# Shaping an antibody against a HicA family toxin

The starting design is an antibody Fv that lays its long heavy-chain CDR-H3 loop along a strand of the target, a type II toxin-antitoxin HicA family toxin from an unclassified Idiomarina.

Target: MSAKQKKLDKLLERPKTMKFKDVVSVLESVGFKVYGGGNHGKAYHPEYDVVIILADPHPKKDCKKYFINQVVNLLEELGIKEISQ

Starting design: VH: QVQLVQSGAEVKKPGSSVKVSCKASGGTFSDYSISWVRQAPGQGLEWMGGIFPGLDIRNYAQKFQGRVTITADESTSTAYMELSSLRSEDTAVYYCARGIGFVRISFDSPPEEDDIWGQGTTVTVSS VL: QSALTQPASVSASPGQSITISCTGTSSDVGRLLFVSWYQQHPGKAPKLLIFDDSNRPSGVSHRFSGSKSGNTASLTISGLQAEDEADYYCASKLRKSLFVFGTGTKVTVL

This is the structural model for those sequences.
């Protein structure tokens, strides 16, 4: 099992916290393209026209629980269980 | 607080084009999609296409591909829909609506409904 | 597009429950994604009743409920009231960046 697949599996378990960059890495591994750089960007999935607004949590680099839940709800709705390559 | 205000009614001849504007007030224009939906008299709702201005991404329903152009101007917070080669069957009310056509979630806020529609623009195509 | 089919009309007496189906026209449509439901009274813009398959916006009566399984979604109106007489549309995200409204259902309160 690849490191990318393990990270996706961890996210799908709905952890209490996960590093922002790790969530972004999982999104890229399942086909999202990430745009923008310095303040906040967007993750876009071209197959489904899904846009995630990625604000930069400057005080903490961990994602909030409700965001993790929203991302996992999204991935489950799309039926995404495996990395896309 | 967010409002979508559309341009006024238009009467057009077959073969011409129409361009409808949709000005957003309030909110952050670049973080939301704008879609165009039309409804012919006595008929159902029909999604024509949409734009996500912050990404400059446009998608069109297959039926309108080649005839519809959707654009946005972030400096004026205005989206536009242009429909060419008009026919009598294009007579309809044209709505802009926020949040339709794209799925949006946000890191900074919990999920919220997005149900903001313009007032509609009547386009009549007659000879 | 006619990728989502609804019954053309449904009628019932006040106080009864009705269910409006919204079905992909073929298995090639695949799963319905992020289903929403809209109510439209004559001469007005549509109003959102349900988003993300089953969520009610604030201010929408608990009499409205949505569900989804595979390529079929359902809107249930319980305790039917006269003001529920309107047109109802499902809408769904589909694969390949497609979005579509259903064919619409006229609800008549007898």
């Amino acid at each position: 099992m690849s490191a990318k697949q393990k990270k996706l599996d961890k996210l799908l378990e709905r952890p209490k916290t996960m590093k922002f960059k790790d969530v972004v890495s999982v999104l890229e591994s399942v086909g999202f393209k990430v745009y923008g750089g310095g303040n906040h960007g967007k993750a876009y999935h071209p197959e489904y026209d899904v846009v995630i607004i990625l604000a930069d949590p400057h005080p903490k680099k961990d994602c909030k629980k409700y965001f993790i839940n929203q991302v996992v709800n999204l991935l489950e709705e799309l039926g995404i269980k495996e990395i896309s390559q | 607080q967010v409002q979508l205000v559309q341009s006024g009614a238009e009467v057009k001849k077959p073969g011409s084009s129409v361009k409808v504007s949709c000005k957003a007030s309030g909110g952050t224009f670049s973080d939301y999609s704008i879609s165009w939906v039309r409804q012919a008299p006595g008929q159902g709702l029909e999604w024509m296409g949409g734009i996500f201005p912050g990404l400059d991404i446009r998608n069109y329903a297959q039926k309108f591909q080649g005839r519809v152009t959707i654009t946005a101007d972030e400096s004026t917070s205005t989206a536009y829909m242009e429909l060419s080669s008009l026919r009598s069957e294009d007579t309809a009310v044209y709505y802009c609506a926020r949040g339709i056509g794209f799925v949006r979630i946000s890191f900074d806020s919990p999920p919220e409904e997005d149900d903001i529609w313009g007032q509609g623009t009547t386009v009549t195509v007659s000879s | 597009q006619s990728a989502l089919t609804q019954p053309a009309s449904v009628s019932a007496s006040p106080g009864q429950s009705i269910t409006i189906s919204c079905t992909g026209t073929s298995s090639d449509v695949g799963r319905l994604l992020f289903v929403s439901w809209y109510q439209q009274h004559p001469g007005k813009a549509p109003k959102l009743l349900i988003f993300d398959d089953s969520n009610r916006p604030s201010g929408v009566s608990h009499r409205f409920s949505g569900s989804k399984s595979g390529n079929t979604a359902s809107l249930t109106i319980s305790g039917l009231q006269a003001e529920d007489e309107a047109d109802y549309y499902c809408a769904s995200k589909l694969r390949k960046s497609l979005f579509v409204f259903g064919t619409g259902t006229k609800v008549t309160v007898l």

Numbering is sequential along each chain. Heavy-chain V103, I105 and F107 pair backbone to backbone with target D49, V51 and I53. Beside them, CDR-H2 covers a sheet face formed by target Y35, K42, Y44 and V51. The light chain meets the target's P46–Y48 loop and the helix end around E77.

All structures and binding outcomes here are model predictions, so experiments might tell a different story.

## The paired strand and the sheet face

Heavy-chain D31 forms a salt bridge with target K42 and touches I53, while heavy-chain V103 rests against target V50. How does D31N/V103K alter recognition of the target? Predicted recognition improves, and this mutant becomes the best design so far.

N31 now hydrogen bonds to K42 and still touches I53. K103 keeps both the backbone pairing and the V50 contact, plausibly because lysine's hydrocarbon stem can stand in for valine. Neither substitution can be credited alone.

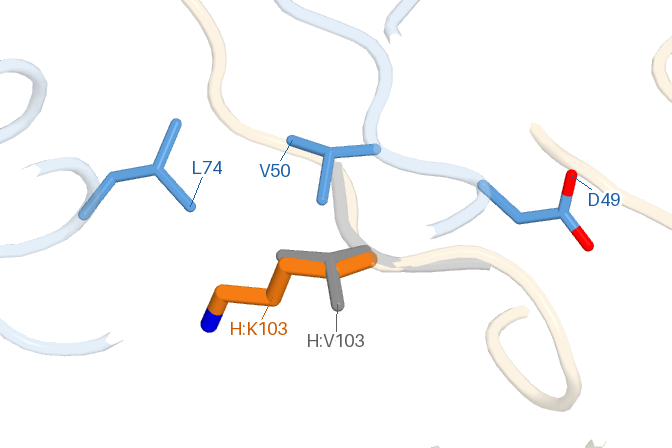
Heavy-chain V103→K, with the old side chain in gray, the new one in orange, and target D49, V50 and L74 in blue. Throughout, dashed lines are the polar contacts of just the one model drawn; the text follows the consensus of the predictions, so the two can differ.

Heavy-chain L55 nestles among target Y35, K42, Y44 and V51, and light-chain D53 sits near the like charge of target E77. Is heavy-chain L55→E/light-chain D53→E an improvement? No, it is predicted to be a large step backward.

E55 gains a salt bridge with K42 and keeps Y35, but lets go of Y44 and V51, while E53 still faces E77. Placing a charge on a largely hydrophobic patch is a likely cost, though the two effects cannot be separated.

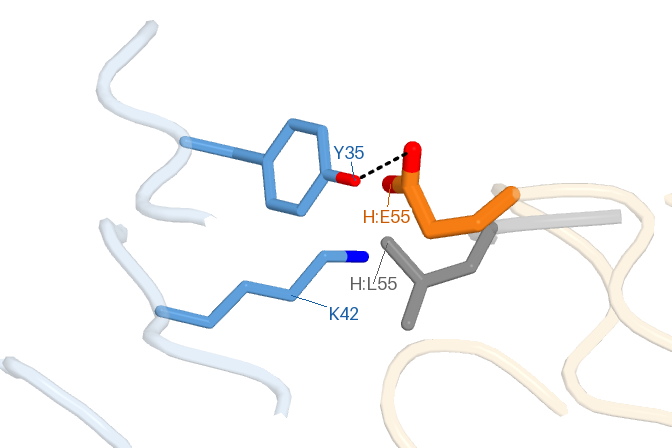
Heavy-chain L55→E beside target Y35 and K42, with the old binder overlaid on the new pose.

## Along CDR-H3 and CDR-H1

In the best design so far, heavy-chain S106 leans on target I53. Does S106→A impair binding? No, predicted binding is left intact. Alanine makes the same contact, suggesting that the hydroxyl adds little. With no gain, serine stays.

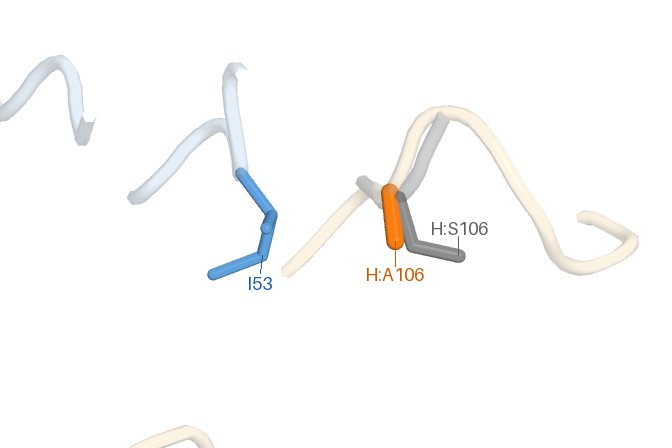
Heavy-chain S106→A next to target I53.

Heavy-chain D108 only grazes target K64 and Y66. Would passing over D108→T mean missing a better binder? No, it is predicted to bind about the same. Threonine finds no lasting partner, and heavy-chain S109 and P111 lose their contacts with target Y66 at no evident cost.

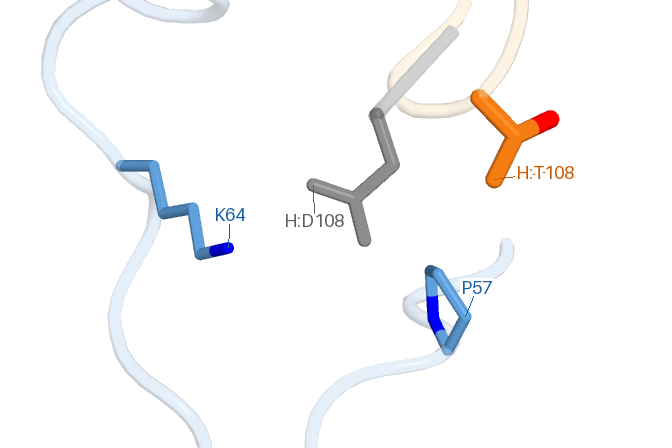
Heavy-chain D108→T with target P57 and K64.

Heavy-chain S30 lies just within reach of target K42. How does S30→T affect recognition? Computed recognition is unchanged. Threonine is just as peripheral, so its extra methyl group probably has nothing to press against.

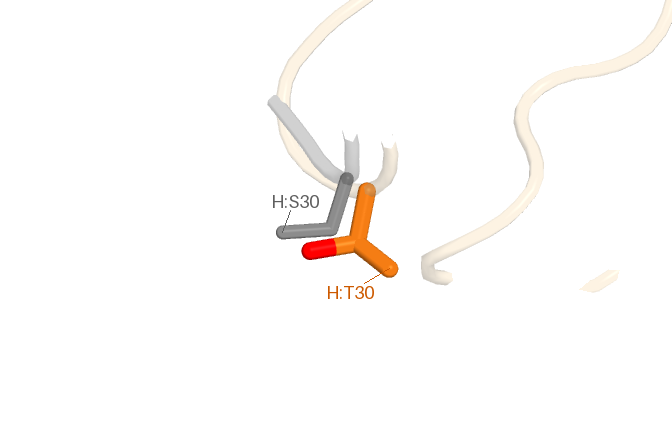
Heavy-chain S30→T, with no target residue near enough to show.

Heavy-chain S106 touches target I53, and heavy-chain S109 makes a backbone hydrogen bond to target Y66. Does S106→H/S109→N improve on the best design so far? No, the prediction puts it on par. Histidine still lies against I53, while N109 merely brushes Y66. Position 106 takes both small and bulky residues, which suggests it has room to spare.

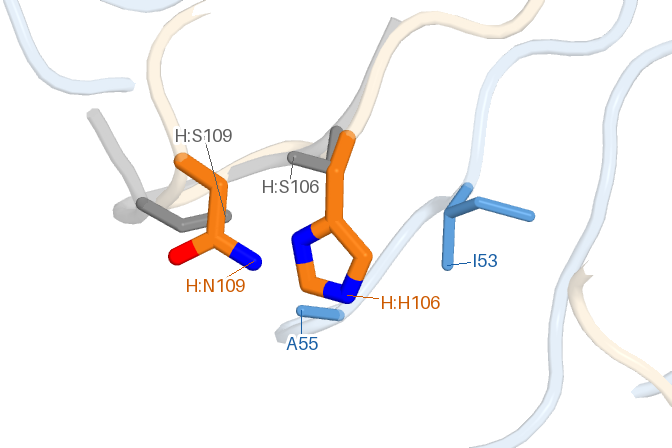
Heavy-chain S106→H/S109→N with target I53 and A55.

## The sheet face around target K42

Heavy-chain L55 spans target Y35, K42, Y44 and V51. Does the aromatic substitution L55→Y impair binding? Yes, modelled binding suffers.

Tyrosine keeps Y35 and K42 but loses Y44 and V51. Farther off, light-chain K96 and S97 lose hydrogen bonds to target E47 and D49, respectively. A long, flat ring probably fits this patch less well than branched leucine, so shape seems to matter even without a charge.

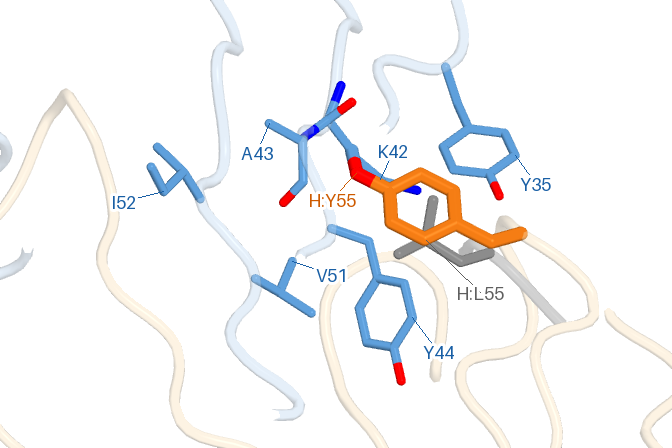
Heavy-chain L55→Y among target residues including Y35, K42, Y44 and V51.

Heavy-chain N31 hydrogen bonds to target K42 and touches I53, and heavy-chain L55 covers the neighbouring patch. Would skipping N31→K/L55→D mean missing a better binder? No, predicted binding declines.

K31 has no stable contact, perhaps because target K42 repels it, and D55 touches only K42. The same light-chain hydrogen bonds disappear. Either substitution could be responsible, but aspartate, like glutamate and tyrosine, fails to reproduce leucine's packing.

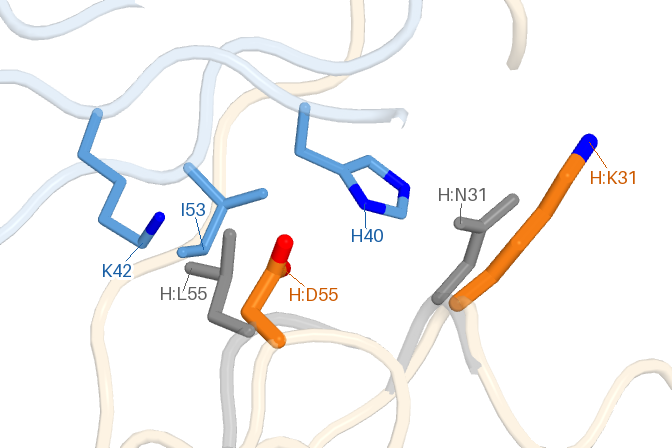
Heavy-chain N31→K/L55→D with target H40, K42 and I53, the old binder overlaid on the new pose.

## Around target Y48 and D49

Light-chain L33 sits against target Y48, E77 and L78. What does L33→V do to recognition? The model predicts essentially no change. Valine reaches the same residues, so a smaller hydrophobic side chain appears sufficient. Leucine is retained.

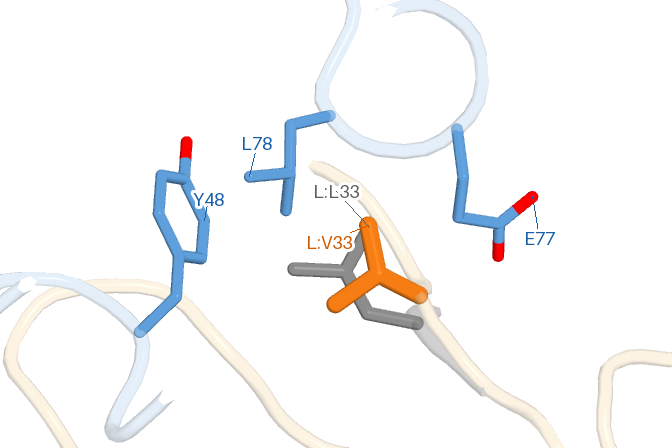
Light-chain L33→V with target Y48, E77 and L78.

Heavy-chain F102 lies against target Y44 and D49. Is F102→G an improvement? No, it is a predicted step backward.

Glycine loses Y44 and scarcely reaches D49. Other contacts go too, including the hydrogen bond from light-chain S97 to target D49. Removing the ring probably leaves a gap, and glycine's flexibility may loosen the loop just before it pairs with the target.

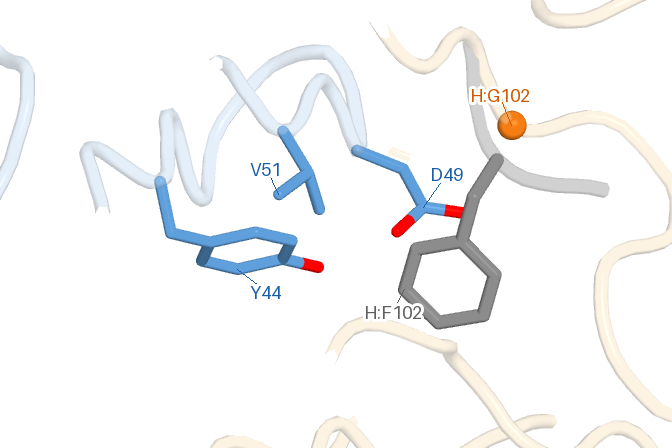
Heavy-chain F102→G with target Y44, D49 and V51.

Heavy-chain N59 hydrogen bonds to target D49. Does N59→W weaken binding? Yes, binding is expected to be weaker.

Tryptophan keeps a hydrogen bond to D49 and adds packing against it and target Y44. However, heavy-chain F102 loses Y44, and heavy-chain K103 loses its backbone pairing with D49. The large ring seems to gain its contacts by displacing more useful ones.

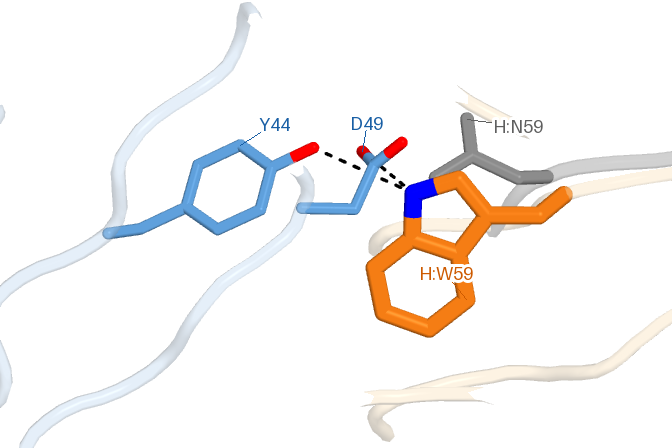
Heavy-chain N59→W beside target Y44 and D49.

## The target strand and its flanking loops

Heavy-chain R104 belongs to the paired stretch, yet only skims target V51 and I53. Would leaving out R104→V mean missing a better binder? Yes, it is predicted to bind better, and it becomes the best design so far.

Valine settles onto both V51 and I53. Its compact, beta-branched side chain favors a strand conformation and probably suits these hydrophobic neighbours better than a long, charged arginine. Light-chain K93 and S97 also gain hydrogen bonds to the target backbone. The improvement comes even though heavy-chain N31 loses its hydrogen bond to target K42 and heavy-chain L55 slips off V51.

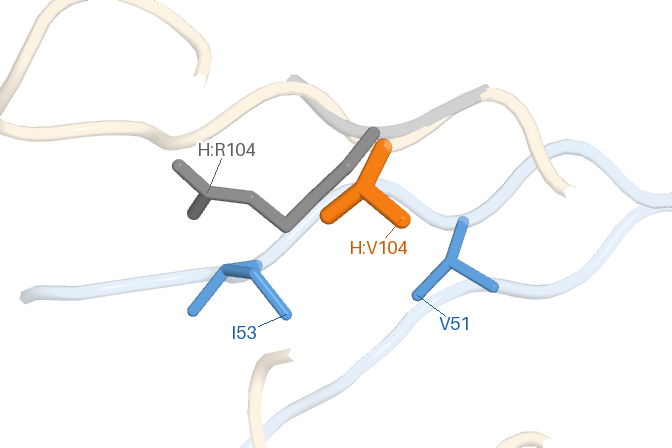
Heavy-chain R104→V with target V51 and I53.

Light-chain S97 hydrogen bonds with target P46, E47 and D49. How does S97→H change recognition? Predicted recognition stays level, so serine remains. Histidine keeps bonds to P46 and D49 and gives up those to E47. New packing against P46, and between light-chain R95 and target Y48, may offset the loss.

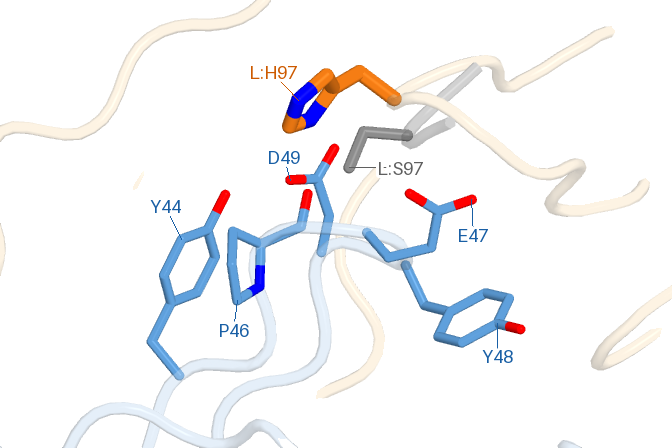
Light-chain S97→H with target Y44 and P46 through D49.

Heavy-chain F107 pairs its backbone with target I53 and touches target F20, A55 and F67. Does F107→S beat the best design so far? Yes, it is a predicted improvement and is carried forward.

Serine keeps the pairing and the F67 contact. It gives up packing against F20 and A55 but adds hydrogen bonds to the backbone of I53 and A55. Exposed backbone groups at the end of a strand need polar partners, which may explain why a small hydroxyl does better here than a large ring.

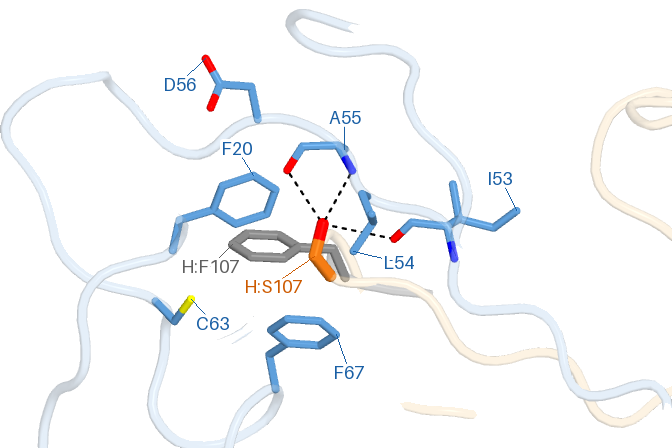
Heavy-chain F107→S among target residues including F20, I53, A55 and F67.

Light-chain S97 still bonds to target P46, E47 and D49. Does S97→P impair binding? No, computed binding is about the same, and the substitution is not adopted.

Proline has neither a hydroxyl nor a backbone NH, and it makes no persistent contact. Light-chain R31 gains a hydrogen bond to the backbone of target L78, but the contacts do not fully explain the tolerance. Serine's bonds may contribute less than they appear to.

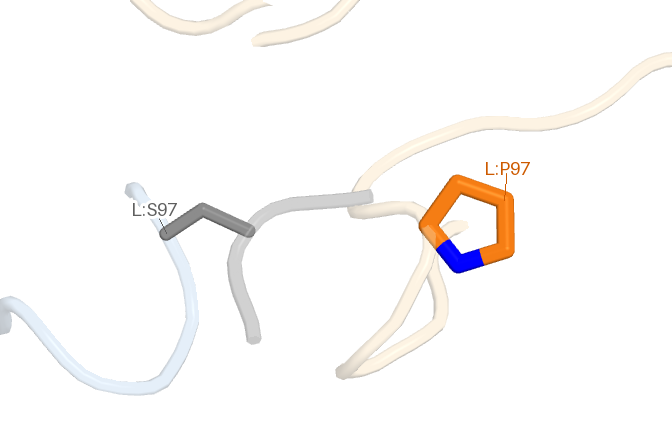
Light-chain S97→P, with the old binder overlaid on the new pose and no target residue near enough to show.

## The whole interface

The best design overall carries heavy-chain D31→N/V103→K/R104→V/F107→S. It is predicted to bind far better than the starting design, and its interface is modelled with confidence.

Final design: VH: QVQLVQSGAEVKKPGSSVKVSCKASGGTFSNYSISWVRQAPGQGLEWMGGIFPGLDIRNYAQKFQGRVTITADESTSTAYMELSSLRSEDTAVYYCARGIGFKVISSDSPPEEDDIWGQGTTVTVSS VL: QSALTQPASVSASPGQSITISCTGTSSDVGRLLFVSWYQQHPGKAPKLLIFDDSNRPSGVSHRFSGSKSGNTASLTISGLQAEDEADYYCASKLRKSLFVFGTGTKVTVL

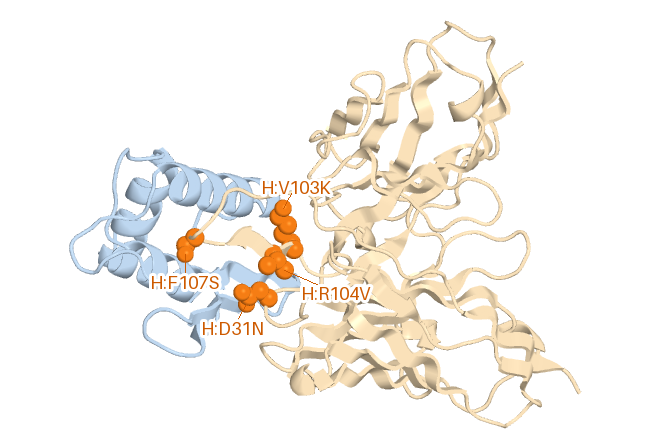
The final complex, with the target in pale blue, the binder in pale orange and the side chains that differ from the start as orange spheres.

The predictions favor a binder that pairs heavy-chain residues 103 to 107 with the target's D49–I53 strand. Along that stretch, they favor a compact hydrophobic residue at 104 and a small hydrogen-bonding one at 107. Heavy-chain I105, never varied, lies against target I52 and the adjacent helix. Heavy-chain N31 and K103 are supported only as a pair.

Around target Y44 and D49, the preferred heavy-chain residues are a branched aliphatic leucine at 55, an aromatic ring at 102 and a modest polar side chain at 59. The predictions argue against acids or tyrosine at 55, although the acids appear only alongside other substitutions, and against glycine at 102 or tryptophan at 59.

Heavy-chain 30, 106, 108 and 109 and light-chain 33 and 97 tolerate the substitutions tried, without predicted gain. What this target appears to reward most is side chains that fit its strand closely while leaving the backbone pairing and the packing around its Y44 undisturbed.